The target is tRNA-specific adenosine deaminase 2: MEPLQITEEIQNWMHKAFQMAQDALNNGEVPVGCLMVYGNQVVGKGRNEVNETKNATQHAEMVAIDQVLDWCEMNSKKSTDVFENIVLYVTVEPCIMCAGALRLLKIPLVVYGCRNERFGGCGSVLNVSGDDIPDTGTKFKCIGGYQAEKAIELLKTFYKQENPNAPKSKVRKKE

The starting design is a 75-residue minibinder: QNVKERLQEILEEAREEAKKEPELLKKTLELLEKFKGAFLNLYEAGRFTREEILKYFEGYLMIAVRTVRIFKRMQ

Predicted starting complex, target first:
């Protein structure tokens, strides 16, 4: 009972992150969504926009970071102070590239859904979050596994829609 | 678009932006050195194919440039 009560806030924020992942799926993007929460307030949110913007760096986390910067400017907040007090909620373990950015920003906590087995930077491939990397921001804590099956199902749905029969068949070149 | 040419353009942009901000230049070079070594170790350990490690490293260089620009905005 107590573990469920402790995670209710996490579940509420992760639910919203999954809504962002669904938006990505609906727009032909890999279904990854995230929220950056500062003082119980969403100050940045993102979903994958790589195809939409033709920008390989528009992962959900990077989109959210840009919004946090915009929020800081609009609200006259020092961005370094804001990032150091953010919790990132994301449906999929950040990749190595995004984990590096998060570490440099000194974000203290990342909560994620499923692991990123091929490119994950929070323990799956590299442990950018927890390894001793001299003079490179601050280690951050990771809590994973929240609704991991849901995150995986969204990813499977995306890859099924993207390639229903064509690439694996190669039959289109013969017939 | 030739990916190698794009990569060199990104590196040159990072160097030019970092020249304007000597501390950002230092941070960018330190970051590139640390993650380049880690990526090479993963390749040598067989965790990635050549194509995967090159694609990921190229993506990381692009994120490193964006990180430098993020830090410029934060000042």
């Amino acid at each position: 009972m107590e573990p469920l009560q402790i995670t209710e806030e996490i579940q509420n924020w992760m639910h919203k992150a999954f809504q962002m992942a669904q938006d990505a799926l609906n727009n032909g993007e890999v279904p990854v969504g995230c929220l950056m929460v500062y003082g119980n307030q969403v100050v940045g949110k993102g979903r994958n926009e790589v195809n939409e913007t033709k920008n390989a760096t528009q992962h959900a986390e990077m989109v959210a970071i840009d919004q946090v910067l915009d929020w800081c400017e609009m609200n006259s907040k020092k961005s370094t102070d804001v990032f150091e007090n953010i919790v990132l909620y994301v449906t999929v373990e950040p990749c190595i590239m995004c984990a590096g950015a998060l570490r440099l920003l000194k974000i203290p906590l990342v909560v994620y859904g499923c692991r990123n087995e091929r490119f994950g930077g929070c323990g799956s491939v590299l442990n950018v979050s927890g390894d001793d990397i001299p003079d490179t921001g601050t280690k951050f804590k990771c809590i994973g596994g929240y609704q991991a099956e849901k995150a995986i199902e969204l990813l499977k749905t995306f890859y099924k829609q993207e390639n229903p029969n064509a690439p694996k068949s190669k039959v289109r070149k013969k017939e | 678009q030739n990916v190698k040419e794009r990569l060199q353009e990104i590196l040159e942009e990072a160097r030019e932006e970092a020249k304007k901000e000597p501390e950002l230049l230092k941070k960018t070079l330190e970051l590139l050195e640390k993650f380049k070594g880690a990526f090479l170790n993963l390749y040598e350990a067989g965790r990635f194919t050549r194509e995967e490690i090159l694609k990921y490293f190229e993506g990381y260089l692009m994120i490193a440039v964006r990180t430098v620009r993020i830090f410029k905005r934060m000042q």

The site combines several kinds of surface. Target residues M62, I65, L69, M97, A101 and L104 form a largely nonpolar helical face, edged by the acidic D66, D70 and E73. Target loops add T57 and Q58, the aromatic F119, and a stretch from V125 to T136. The binder meets this site mainly with helices 2 and 3.

All structures and binding outcomes here are computed by a structure prediction model, and none is measured experimentally. Each trial makes one or more substitutions in the parent sequence, the best design up to that point, and is compared with it.

Trial 1 is L31→F + Y60→H. Binder L31, on helix 2, rests against target L104, and binder Y60, on helix 3, against target M97. Predicted binding is essentially unchanged, and the parent sequence stays. The phenylalanine adds contacts with target M97 and G100, and the histidine with target C95. A paired change cannot show whether both substitutions are neutral or their effects cancel.

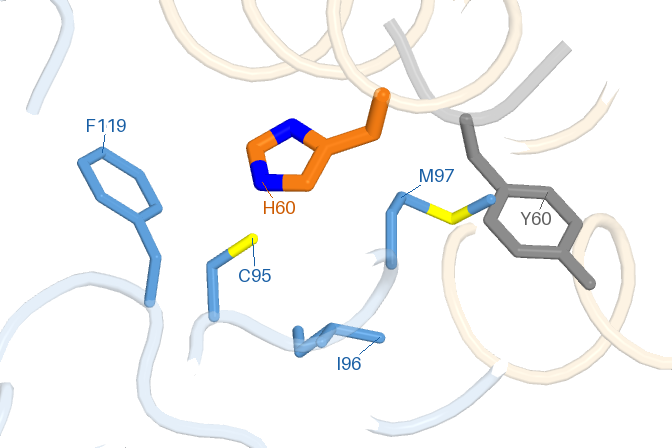
Y60→H is shown with the old side chain in gray, the new one in orange, and target C95, I96, M97 and F119 in blue. The close-ups each come from a single predicted structure, whose polar contacts are dashed; the text goes by what most predictions agree on, which may be fewer bonds.

Trial 2 makes Y60→H alone, again replacing the tyrosine that lies on target M97. The variant scores above the parent sequence and takes its place. Histidine now touches target C95 and F119 as well as M97, so it may fit better where that helix and loop meet. The comparison with trial 1 suggests that L31→F offsets this gain.

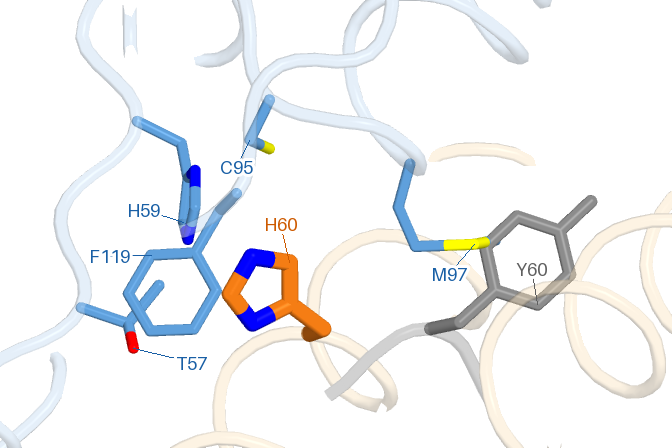
Y60→H is shown with target T57, H59, C95, M97 and F119.

Trial 3 is K34→R on helix 2, where the lysine in the current parent sequence only grazes target L126. The substitution is predicted to be helpful and is kept. Arginine lies against target I133, perhaps because its broad, flat end offers the loop more surface. Elsewhere, binder R73 gains a salt bridge to target D66.

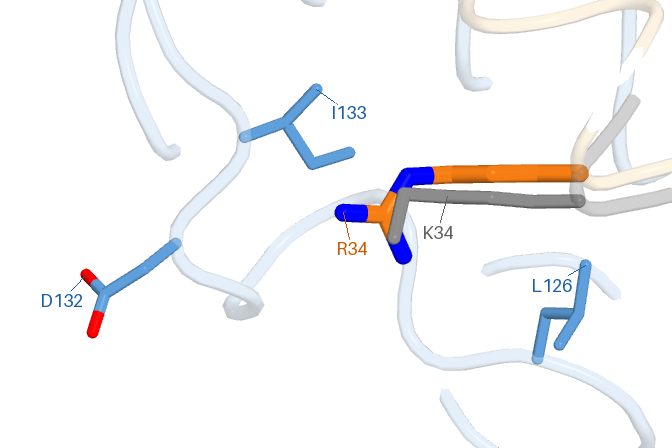
K34→R appears beside target L126, D132 and I133.

In trial 4, E30→P replaces a helix 2 glutamate that has no lasting contact with the target. Predicted binding is improved, and the proline is carried forward. It only brushes target I133, P134 and T136, but binder R34 gains a salt bridge to target D131. Proline restricts the backbone and may reposition this part of the helix. Removing a negative charge near an acidic loop could also help.

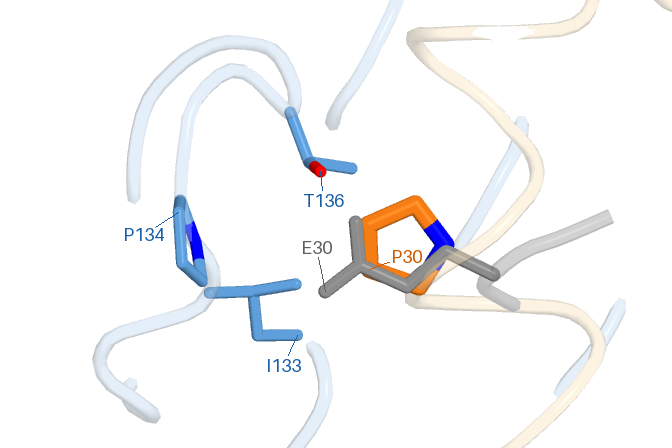
E30→P is drawn with target I133, P134 and T136.

Trial 5 is R73→Y on helix 3. The arginine lies along target L69 and forms salt bridges with target D70 and E73. The variant is less likely to bind, by the model, and is set aside. Tyrosine still touches L69 and hydrogen-bonds to E73, but a neutral ring cannot form the salt bridges, which probably accounts for the decline.

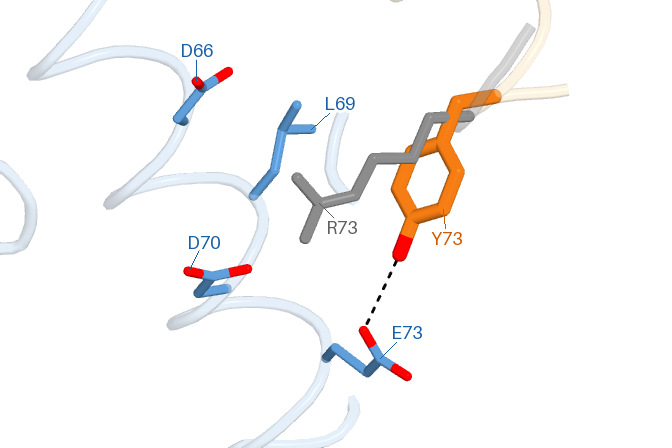
R73→Y is shown facing target D66, L69, D70 and E73.

Trial 6 combines R47→M + I63→K. Binder R47, in a loop, skims target E117, while I63 on helix 3 nestles among target T57, H59, M62, M97 and C98. The pair is predicted to be harmful, and neither is kept. The methionine makes no stable contact. The lysine touches target C95, M97 and C98, and binder R66 loses its hydrogen bonds to target T57. Placing a charge in a mostly nonpolar pocket is a plausible cause, although the trial does not separate the substitutions.

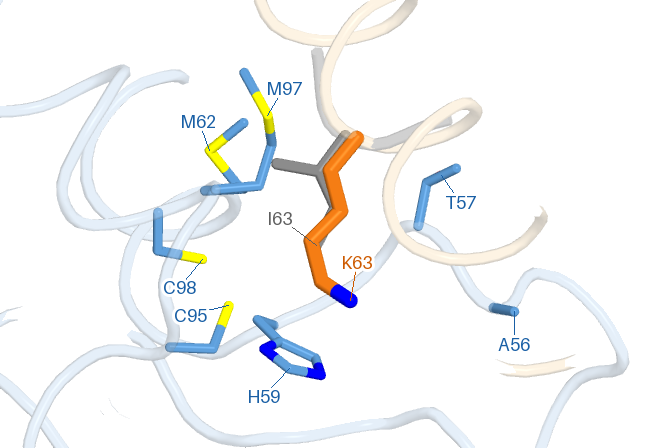
I63→K appears among target T57, H59, M62, C95, M97 and C98.

Trial 7 is L32→M + Y56→E. Binder L32 on helix 2 has no persistent target contact, and Y56 on helix 3 hydrogen-bonds to target R118 and leans on F119. The variant scores above the parent sequence, so both substitutions are retained. The methionine likewise finds no partner, the glutamate keeps only the F119 contact, and binder L42 gains one with target V125. No salt bridge to target R118 appears. These contacts do not clearly explain the gain or assign it to either substitution.

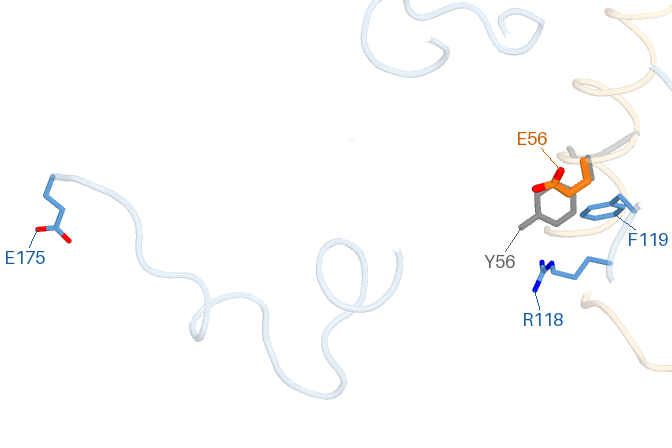
Y56→E is shown with target R118, F119 and E175.

Trial 8, T67→A, shortens a helix 3 residue that sits against target A101. Predicted binding is sharply reduced, and threonine stays. Alanine still touches A101, but binder F71 loses target L105 and binder L42 loses target V125. The extra bulk of threonine may set the spacing that lets the rest of the interface fit.

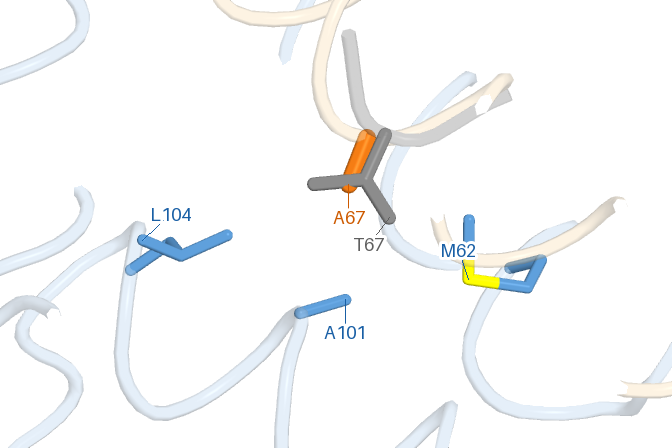
T67→A is drawn with target M62, A101 and L104.

Trial 9 is H60→V, at the binder histidine that touches target C95, M97 and F119. This variant scores below the parent sequence and is dropped. Valine reaches only M97, which suggests that a short, branched side chain cannot span the gap between the target helix and its neighboring loops.

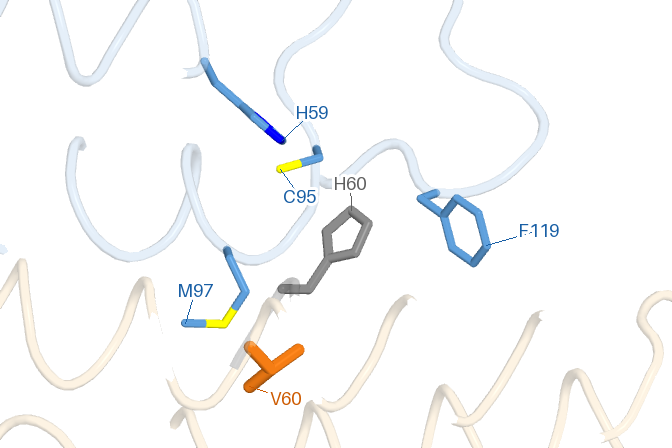
H60→V appears with target H59, C95, M97 and F119.

Trial 10 is H60→R, starting from the same contacts with target C95, M97 and F119. The variant is more likely to bind, by the model, and becomes the parent sequence. Arginine lies against M97 and F119 without forming a salt bridge. Both it and histidine can reach F119, whereas tyrosine and valine touch only M97, so that aromatic ring may be the important partner. The contacts leave open why arginine outranks histidine.

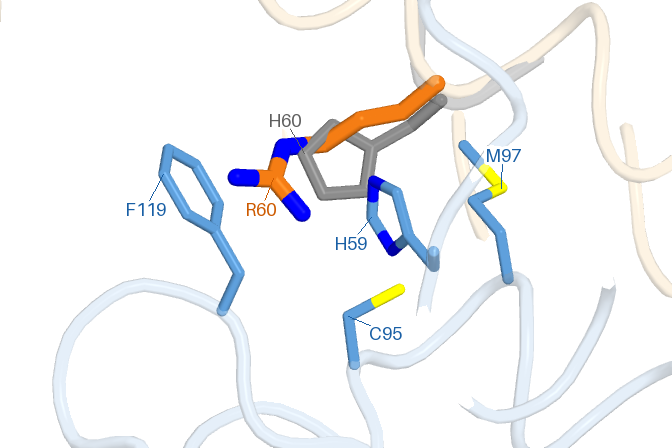
H60→R appears with target H59, C95, M97 and F119.

In trial 11, L31→Y replaces the helix 2 leucine that now meets target G100, L104 and T136. The substitution is predicted to be very harmful and is not kept. Tyrosine touches target G100, R103, V128 and T136, with hydrogen bonds to R103 and T136. However, binder F39 loses target I96 and M97, and binder F57 also loses M97. The ring may wedge the surfaces apart, consistent with the apparent cost of phenylalanine here. New local contacts can come at the expense of packing elsewhere.

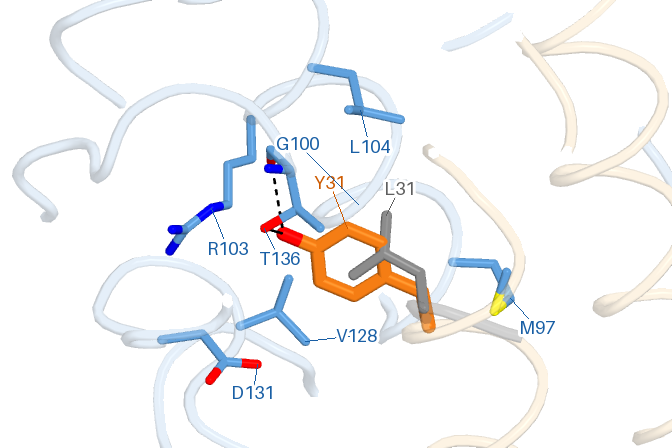
L31→Y is shown among target G100, R103, L104, V128 and T136.

Trial 12 is R66→M + R73→F, both on helix 3. Binder R66 hydrogen-bonds to target T57 and Q58, rests on M62 and forms a salt bridge with D66. Binder R73 lies on target L69 and pairs with D70 and E73. The variant scores far below the parent sequence and is discarded. The model cannot place it reliably on the target, so no new contacts can be described. Losing positive charge opposite the acidic edge is a likely cause, but the share of each substitution is unknown.

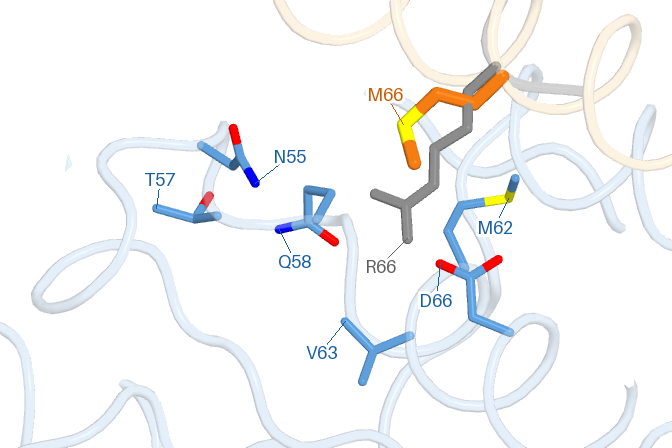
R66→M is drawn with target N55, T57, Q58, M62, V63 and D66.

Trial 13 makes I63→T, at the binder isoleucine surrounded by target T57, H59, M62, M97 and C98. By the model, the variant is much less likely to bind, and isoleucine remains. Threonine retains only M62 and M97. Being smaller and more polar, it probably leaves the pocket underfilled. A preference for nonpolar bulk would also fit the lysine variant in trial 6.

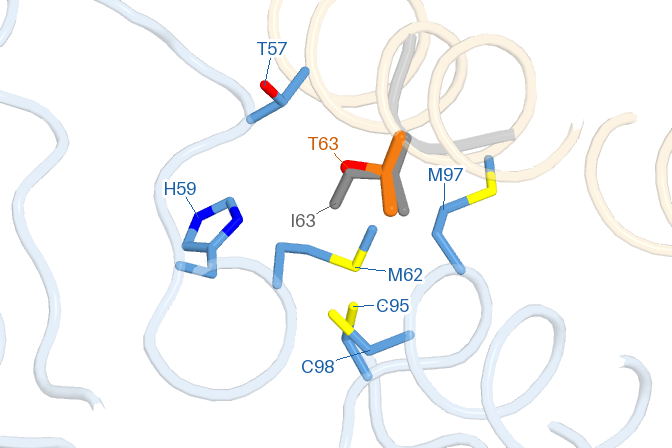
I63→T appears among target T57, H59, M62, M97 and C98.

Trial 14 is R73→M, replacing the binder arginine that contacts target L69, D70 and E73. Predicted binding is greatly reduced, so the parent sequence stands. Methionine holds none of these contacts consistently. Tyrosine, which keeps some packing and a hydrogen bond, costs less in its own trial, suggesting that polar attraction is what holds this side chain against the target.

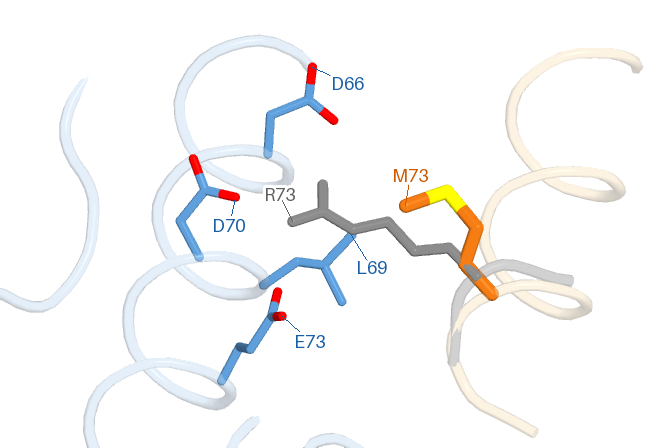
R73→M is shown opposite target D66, L69, D70 and E73.

In trial 15, F35→A removes a helix 2 ring that presses on target I96 and M97. The substitution is predicted to be helpful and joins the parent sequence. Alanine makes only glancing contact with target I96, M97 and L126, and binder F39 and F57 lose their contacts with the I96–M97 patch. Meanwhile, binder L31 gains target M97 and V128, and the backbone of binder K27 hydrogen-bonds to target T136. The smaller residue may let this part of helix 2 settle closer.

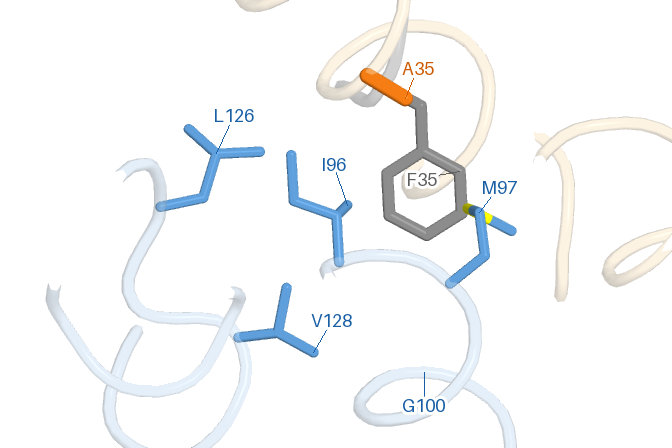
F35→A is drawn with target I96, M97, G100, L126 and V128.

Trial 16 is R60→V. In the current parent sequence, this arginine touches target C95, M97 and F119. The variant scores far below the parent sequence, and arginine is retained. Valine again reaches only M97, and a new salt bridge between binder E52 and target R118 does not make up the difference. The result supports the inference that this position needs reach.

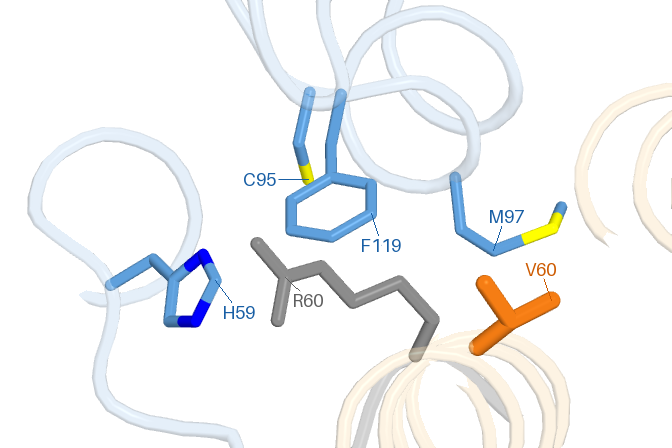
R60→V is shown with target H59, C95, M97 and F119.

Trial 17 is R66→K, at the binder arginine that engages target T57, Q58, M62 and D66. The substitution is predicted to be harmless but brings no clear gain, so the parent sequence stays. Lysine gives up the hydrogen bonds to T57 while still touching it, and keeps the M62 contact, the Q58 hydrogen bond and the D66 salt bridge. A long, positive side chain seems to be enough here.

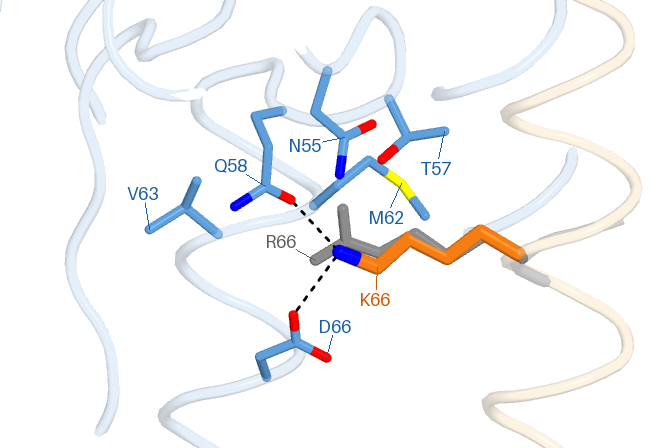
R66→K appears beside target T57, Q58, M62 and D66.

The best design overall is the variant from trial 15. It differs from the start by E30→P + L32→M + K34→R + F35→A + Y56→E + Y60→R, its predicted binding is greatly improved, and its interface is modelled with confidence. Its sequence is: QNVKERLQEILEEAREEAKKEPELLKKTLPLMERAKGAFLNLYEAGRFTREEILKEFEGRLMIAVRTVRIFKRMQ

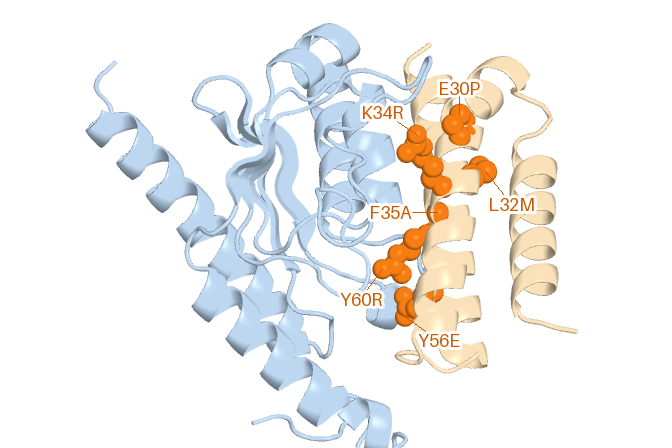
The whole final complex is shown with the target in pale blue, the binder in pale orange, and side chains that differ from the start as orange spheres.

The predictions favor a binder whose helix 3 pairs a closely fitted center with positive charges along the target's acidic edge. Binder position 63 suits a branched hydrophobe such as isoleucine between target M62 and M97, and position 67 prefers threonine to alanine against target A101. Position 60 does best with arginine, followed by histidine, spanning target M97 and F119. Position 66 accepts arginine or lysine opposite target D66, while position 73 favors arginine opposite target D70 and E73. Binder I70, F71 and M74 cover the adjoining nonpolar surface, though no trial varies them.

On helix 2, the predictions favor proline at 30, leucine at 31, alanine at 35, and arginine at 34 reaching toward target D131 and I133. Methionine at binder position 32 and glutamate at 56 are supported only as a pair. The choices they disfavor are aromatic rings at 31 and 35, valine at 60, a polar or charged residue at 63, alanine at 67, and a neutral side chain at 73.